Mutating an antibody Fv against a MerR family transcriptional regulator

Our target is a MerR family transcriptional regulator from Aneurinibacillus aneurinilyticus.

Target sequence: MHTYTAKQITDILQSEGQNINLRTVRYCTQIGILPPLELVGNKRVYTDHHLYYIRAVLTLAKTGESLASIQEKLQSLSLEAIKKISEQMPLYHSERVLENQTHKISED

Starting Fv, numbered sequentially along each chain: VH: EVQLLESGPELVRLGASVKVSCKASGYTSGVNRYYWVKQSHGKSLEWIGYILDINDRTSYNQKFKGKATLTVDKSSSTAFMHLNSLTSEDSAVYYCARSVGSLYNPGTMAYWGQGTSVTVSS VL: DIVMTQAAPSVPVTPGESVSISCRSSKSLDDGGDPPDLYWFLQRPGQSPQLLIYRVSNRYSGVPDRFSGSGSGTAFTLRISKVEAEDVGVYYCMQDDDGHPTFGGGTKLDVK

This is the structural model for those sequences.
Amino acid sequence: MHTYTAKQITDILQSEGQNINLRTVRYCTQIGILPPLELVGNKRVYTDHHLYYIRAVLTLAKTGESLASIQEKLQSLSLEAIKKISEQMPLYHSERVLENQTHKISED
Amino acid sequence: EVQLLESGPELVRLGASVKVSCKASGYTSGVNRYYWVKQSHGKSLEWIGYILDINDRTSYNQKFKGKATLTVDKSSSTAFMHLNSLTSEDSAVYYCARSVGSLYNPGTMAYWGQGTSVTVSS
Amino acid sequence: DIVMTQAAPSVPVTPGESVSISCRSSKSLDDGGDPPDLYWFLQRPGQSPQLLIYRVSNRYSGVPDRFSGSGSGTAFTLRISKVEAEDVGVYYCMQDDDGHPTFGGGTKLDVK
């Protein structure tokens, strides 16, 4: 049960190789494609569920689907189905690690 | 090209209600956000709220909660603002504005209607 | 809410001169390296507002290059070089960084 700011969500996604900025994370919140933010004290925060939703949005967007189509799809899915979609997001970090491992091997 | 056409001027009695419409011309793919903005005579612009066409989600300036109700008809590309329990302080020009956004290019208030004058009389 | 302040309610100017219009926010709009959602609008007499500048410094389509925007943090500036008679009107800054737009009080450009 981790909570995040919009900036922390952005940093996580960027570390995973996504070309996304804070403006896009806030936009997803504003247009209601994510679950409602959780209220902790007087502050609204993102959770792991929001991270799964944003990853799923990014994955589906790569197929050329509109935000309207993506929203309809996500509304009909369980959290577990959304997690599965989110796991299909290619991770730029993983590709960079594999490249580094291949480079080190070839130097030997 | 996107244009916004608002409904005509309204002269209404104290305590009555009014509904202003804002029709967008031209189809645009993307997420349409309709903003409503108040301008009292000789004063600055004041944001009332916005509504999204994809899911009817609204956001309101706290000052206008209970005063304004926003709706949208996606099939006709028409946004509506309902103002209730009118007082003389509600006399103003009301603008609609529209942004068209996508995931990597959230829009801005680039498209404005011509304004609707609302005059509340005693 | 973030309060936007335009300290000068009006500025007289002669055609051909340059002018700067200032806007300050009640808190920093800095946003992790991205330009904040800070906008400039012109409202000519009897007309609707029209977008001039978005995200601090980007001219909207069709806006002459004599209009430029700059700034960061809490301080933002619209510059109009070689003012023309058609530039008369009220200039508003606006922020929409958190989805709750707020406008400055406006600065009237009084072209003589």

Every structure and every verdict here comes from computation, and none from measurement.

1. We begin with heavy-chain I54N, in CDR-H2, where the isoleucine rests against the target's Ala68. As long as I54N is included, the binder is predicted to underperform the parent sequence, meaning our best design so far. The asparagine forms a hydrogen bond to the target's Gln71, but the Fv docks differently. Probably that bond is a poor trade for the nonpolar contact, so we keep isoleucine.

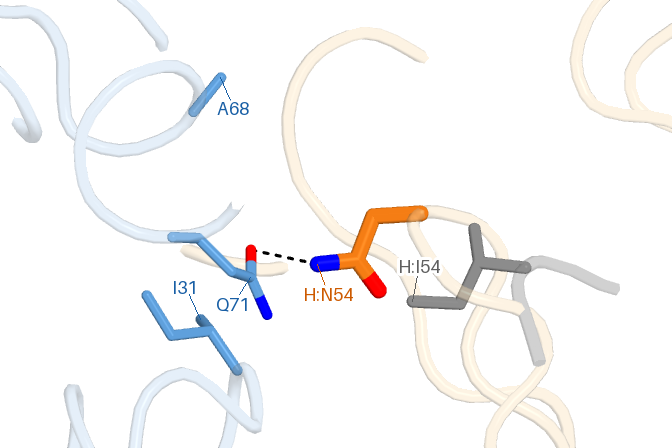
Heavy-chain I54N near the target's Ile31, Ala68 and Gln71, with the old side chain gray, the new one orange and target residues blue. The close-ups each come from a single predicted structure, whose polar contacts are dashed; a bond that most other predictions lack is treated as absent in the text.

2. Next is heavy-chain S29F, at a CDR-H1 serine that makes no consistent contact with the target. With S29F in place, the binder appears in the prediction to fall far short of the parent sequence. The variant has no reliable docking arrangement, and we leave it behind. The contacts don't explain this, though a bulky ring might disturb the loop's shape.

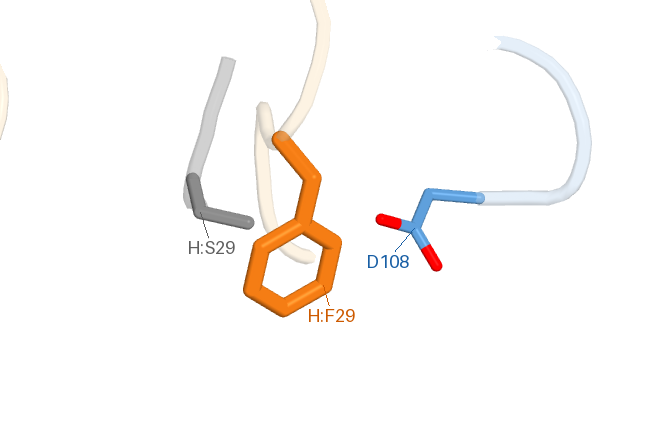
Heavy-chain S29F, shown with the target's Asp108.

3. Now take light-chain P101Y, in CDR-L3, where the proline has no lasting hold on the target. Carrying P101Y, the binder is expected to bind much like the parent sequence. The tyrosine finds no partner either. Elsewhere, light-chain Asp98 gains a hydrogen bond to the target's Gln30, while light-chain Asp97 loses its salt bridge to Arg26 and light-chain Asp37 stops leaning on Arg23. These shifts may cancel, and the proline stays.

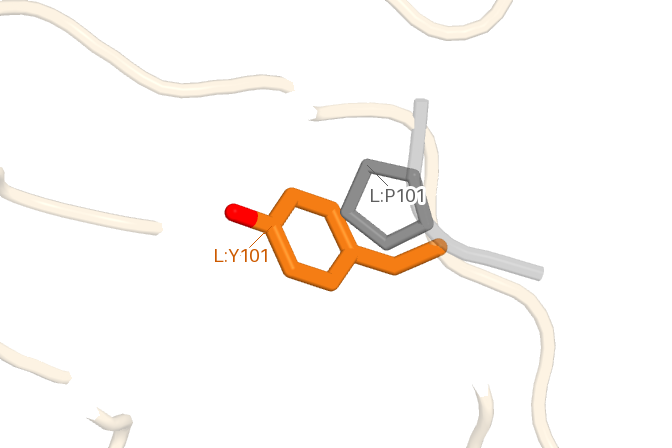
Light-chain P101Y, with no target residue near enough to draw.

4. Light-chain D37A replaces a CDR-L1 aspartate that lies against the target's Arg23 and forms a salt bridge with it. As long as this variant includes D37A, we expect it to bind less well than the parent sequence. Alanine makes no persistent contact, and light-chain Asp31 also lets go of the target's Leu22. The missing charge is the likely cause, especially as light-chain Arg55 puts another positive charge close to Arg23. We retain the aspartate.

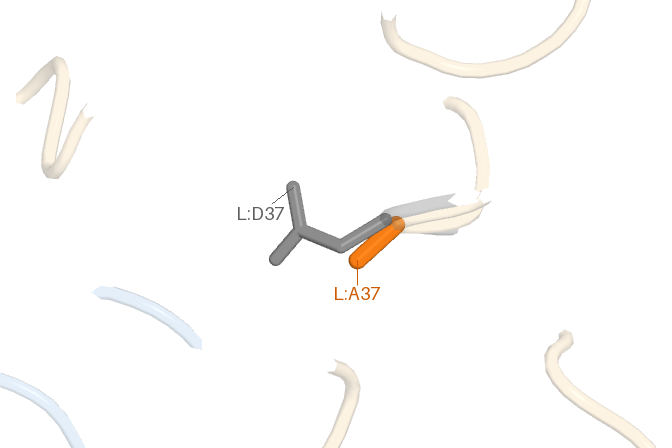
Light-chain D37A, with the earlier binder overlaid on the variant's pose and no target residue in range.

5. We move to CDR-H3 with heavy-chain L103Y. The leucine nestles against the target's Thr24, Val57 and Leu67, and its backbone hydrogen-bonds to Thr24. With L103Y in place, predicted binding is far weaker than for the parent sequence. No trustworthy pose emerges, so we have no new contacts to read. I would infer that this largely nonpolar site fits leucine too closely to accept a tyrosine, and leucine stays.

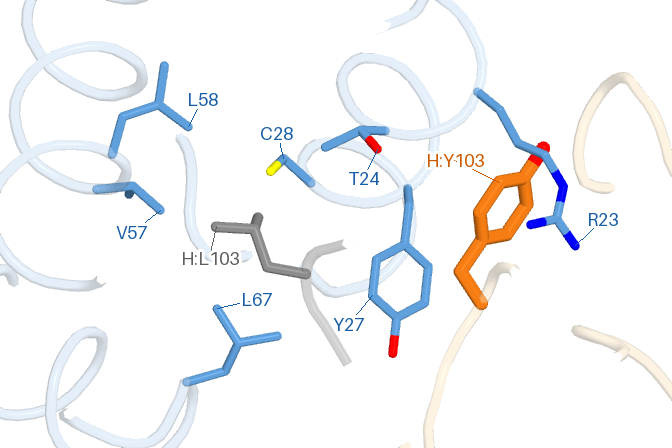
Heavy-chain L103Y overlaid on the earlier pose, among target residues including Thr24, Val57 and Leu67.

6. Next door, heavy-chain S102Y replaces a serine that only grazes the target's Tyr27 and Leu67. Carrying S102Y, the binder is predicted to bind far worse than the parent sequence. Its placement on the target becomes uncertain, and we discard it. Light contact need not mean spare room: a small residue may be what lets this loop settle.

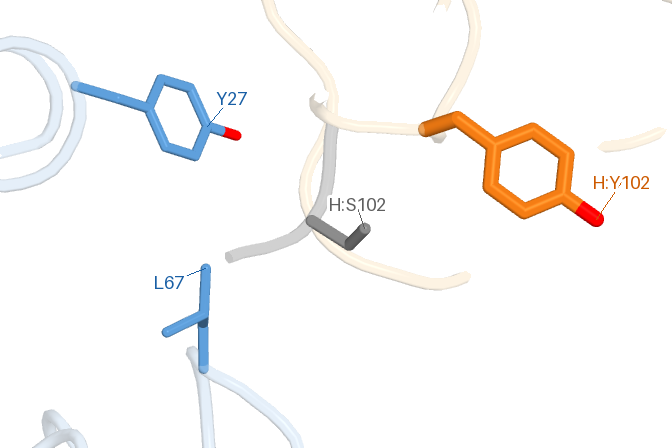
Heavy-chain S102Y overlaid on the earlier pose, beside the target's Tyr27 and Leu67.

7. Heavy-chain L103F returns us to the leucine that meets the target's Thr24, Val57 and Leu67. As long as L103F is included, the binder is expected to trail the parent sequence by a wide margin. Again the docking is unreliable, and we keep leucine. Phenylalanine lacks tyrosine's hydroxyl, so the trouble with both is probably the size and rigidity of the ring.

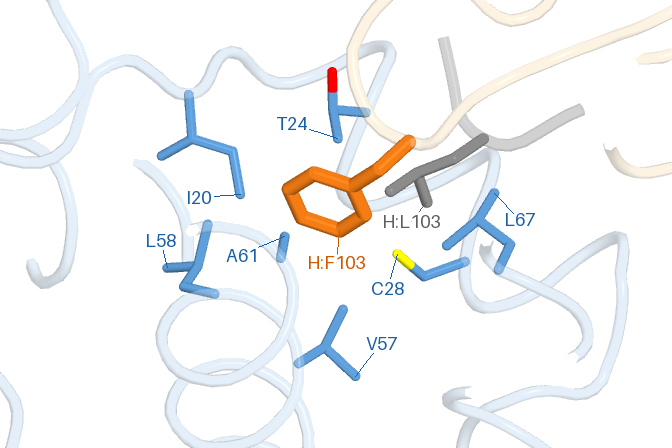
Heavy-chain L103F among target residues including Thr24, Cys28, Val57 and Leu67.

8. With heavy-chain I54M, we revisit the isoleucine that touches the target's Ala68. With this mutation in place, the modelled binder appears to outbind the parent sequence. Methionine keeps the Ala68 contact and also reaches the target's Ile31 and Leu67, while heavy-chain Arg57 now meets Ile31 too. A longer, flexible, nonpolar side chain seems to cover this patch in a way neither isoleucine nor asparagine can. I54M joins the parent sequence.

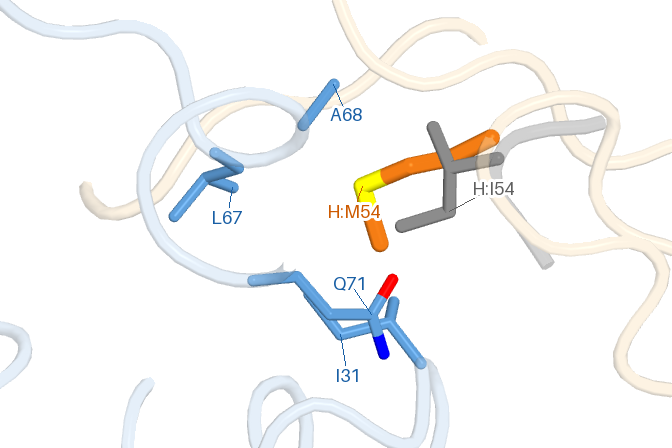
Heavy-chain I54M with the target's Ile31, Leu67, Ala68 and Gln71.

9. On that background comes heavy-chain S102I, at the serine that brushes the target's Tyr27 and Leu67. Carrying S102I, the binder has much poorer predicted binding than the parent sequence. The Fv adopts another pose, in which the isoleucine meets the target's Ile105, near the end of that sequence. Together with the tyrosine variant, this suggests that the original pose has little room for bulk here. Serine remains.

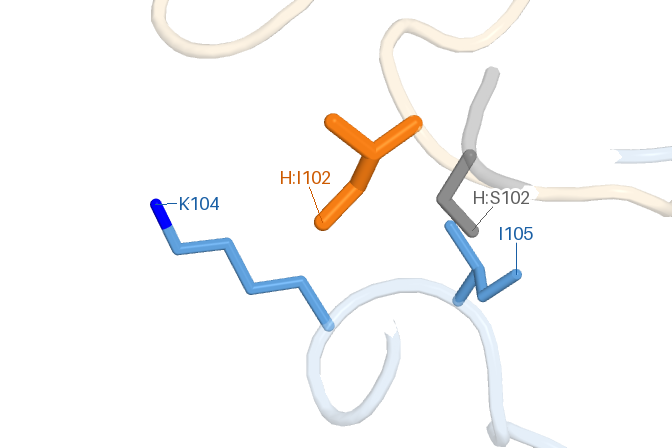
Heavy-chain S102I by the target's Lys104 and Ile105, with the earlier binder overlaid on the variant's pose.

10. Back in CDR-H2, consider heavy-chain R57Y. The arginine hydrogen-bonds to the backbone of the target's Gln30 and lies along Ile31 and Gly32. As long as R57Y is included, the binder is predicted to outbind the parent sequence. Tyrosine gives up that hydrogen bond but lies across Gln30, Ile31 and Gly32, and heavy-chain Tyr50 also comes to rest on Gln30. A flat ring plausibly suits this helix end, where glycine leaves the backbone exposed. We carry R57Y forward alongside I54M.

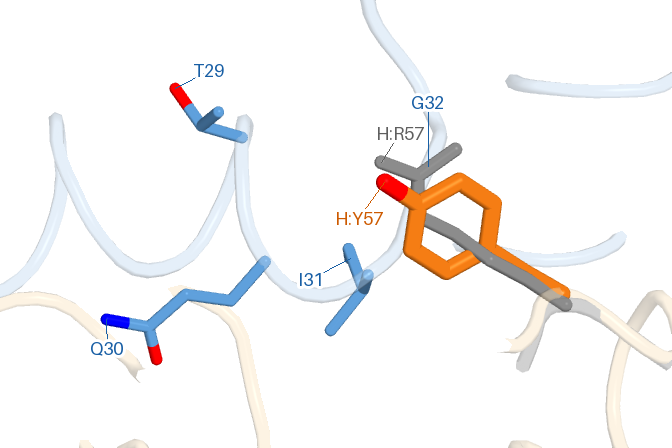
Heavy-chain R57Y with the target's Thr29, Gln30, Ile31 and Gly32.

11. Heavy-chain L103D puts a charge in place of the leucine seated against the target's Thr24, Val57 and Leu67. With L103D in place, the computed binding falls far below that of the parent sequence. No dependable pose is found, and leucine stays. Aspartate is not bulky, but burying its charge among nonpolar residues would be costly. Taken with the aromatic variants, it suggests that both shape and hydrophobicity matter here.

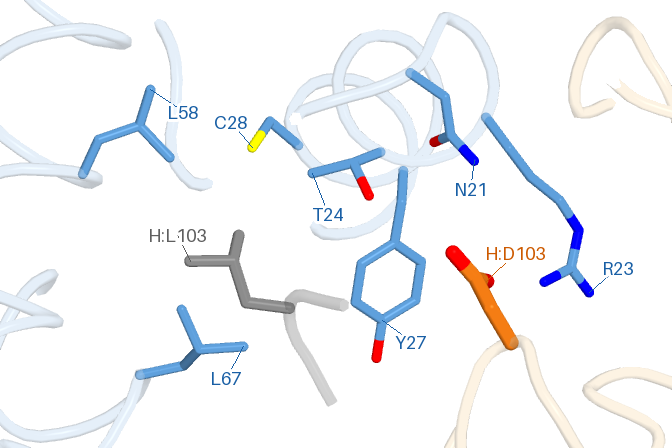
Heavy-chain L103D overlaid on the earlier pose, among target residues including Arg23, Thr24, Leu58 and Leu67.

12. Further along CDR-H3, heavy-chain P106Q replaces a proline that sits against the target's Arg23 and Tyr27. Carrying P106Q, the binder is expected to bind far worse than the parent sequence. We cannot place this variant on the target with confidence, so we keep proline. Its ring probably both supplies a compact surface for Tyr27 and stiffens the loop, and flexible, polar glutamine would do neither well.

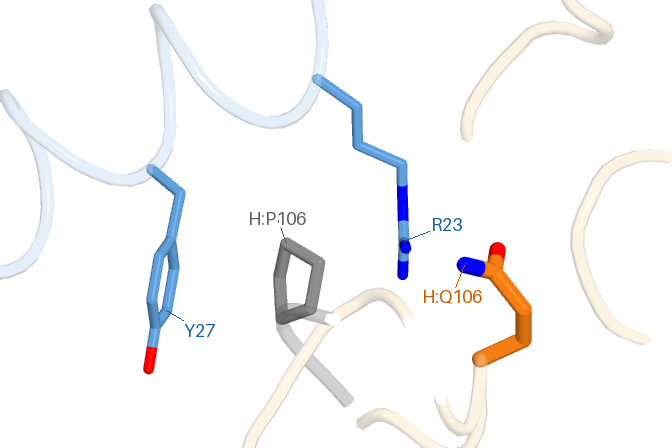
Heavy-chain P106Q overlaid on the earlier pose, beside the target's Arg23 and Tyr27.

13. Light-chain D31L changes a CDR-L1 aspartate that, in the current parent, touches the target's Leu22. As long as D31L is included, predicted binding tracks the parent sequence closely. Leucine meets both Leu22 and Arg23, and the backbone of light-chain Pro35 gains a hydrogen bond to Arg23. However, heavy-chain Gly107 loses its backbone hydrogen bond to that arginine, and light-chain Asp37 no longer presses against it. This looks like an even exchange, and the mutation is not adopted.

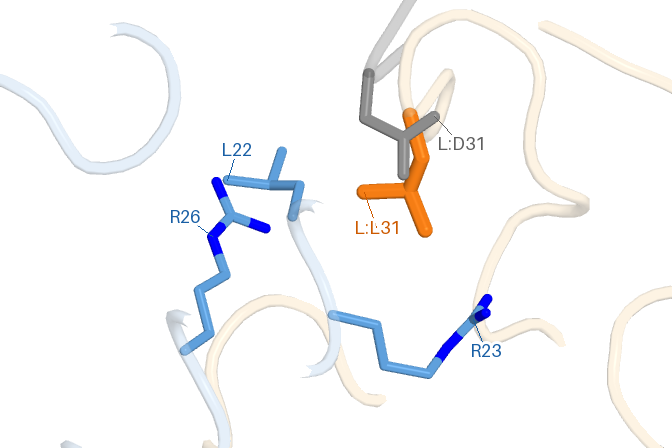
Light-chain D31L with the target's Leu22, Arg23 and Arg26.

14. Light-chain Y39R replaces a tyrosine that just skims the target's Arg23. With Y39R in place, the binder appears in the model to match the parent sequence. The new arginine makes no sustained contact. Heavy-chain Asn55 gains a hydrogen bond to the backbone of the target's Gly32, and the backbone bond from light-chain Asp97 moves from Arg26 to Gln30. Arg23 loses its hydrogen bond with heavy-chain Gly107 and its close fit with light-chain Asp37. Gains and losses seem to balance, and tyrosine stays.

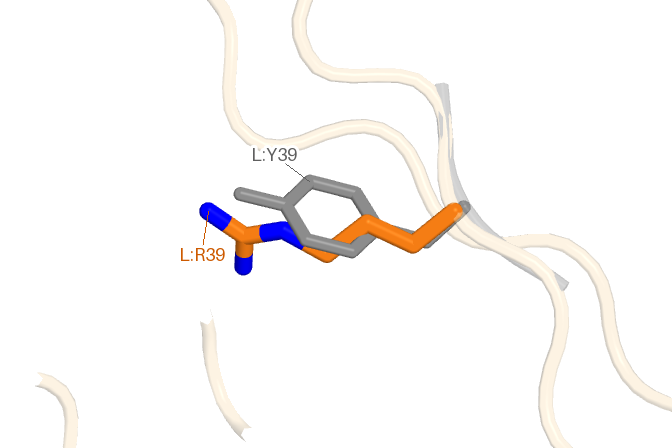
Light-chain Y39R, with the earlier binder overlaid on the variant's pose and no target residue close enough to show.

Our best design overall, then, carries heavy-chain I54M+R57Y. Its interface is modelled with confidence, and it is predicted to bind far better than the starting Fv.

Final sequence: VH: EVQLLESGPELVRLGASVKVSCKASGYTSGVNRYYWVKQSHGKSLEWIGYILDMNDYTSYNQKFKGKATLTVDKSSSTAFMHLNSLTSEDSAVYYCARSVGSLYNPGTMAYWGQGTSVTVSS VL: DIVMTQAAPSVPVTPGESVSISCRSSKSLDDGGDPPDLYWFLQRPGQSPQLLIYRVSNRYSGVPDRFSGSGSGTAFTLRISKVEAEDVGVYYCMQDDDGHPTFGGGTKLDVK

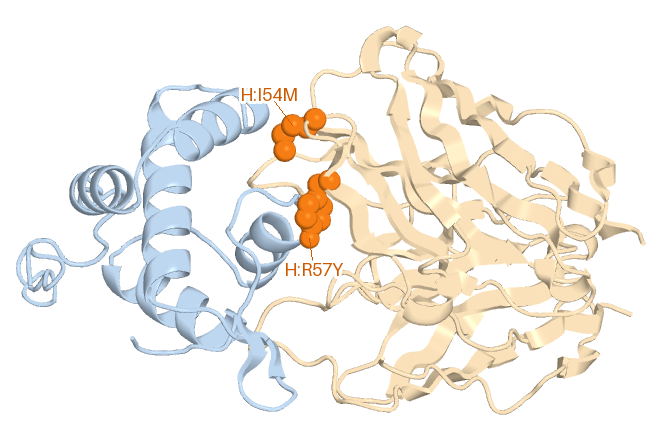
The whole final complex, with the target pale blue, the binder pale orange and the side chains that differ from the start as orange spheres.

So what does this target want? The predictions favor a CDR-H3 with leucine at heavy-chain 103 for the target's Thr24, Val57 and Leu67, proline at 106 against Arg23 and Tyr27, and a small serine at 102. In CDR-H2, they favor flexible, nonpolar methionine at 54 across Ile31, Leu67 and Ala68, and a tyrosine ring at 57 over Gln30 to Gly32. Heavy-chain Arg33, Tyr50 and Asn55 add hydrogen bonds, though we have not varied them.

On the light chain, the predictions favor keeping Asp37 opposite the target's Arg23. Asp97 pairs with Arg26, although a variant without that salt bridge fares about as well, and positions 31, 39 and 101 tolerate the mutations tried. On the same computed evidence, avoid removing the charge at light-chain 37. In the heavy chain, avoid aromatic or acidic residues at 103, bulk at 102, glutamine at 106, asparagine at 54 and phenylalanine at 29.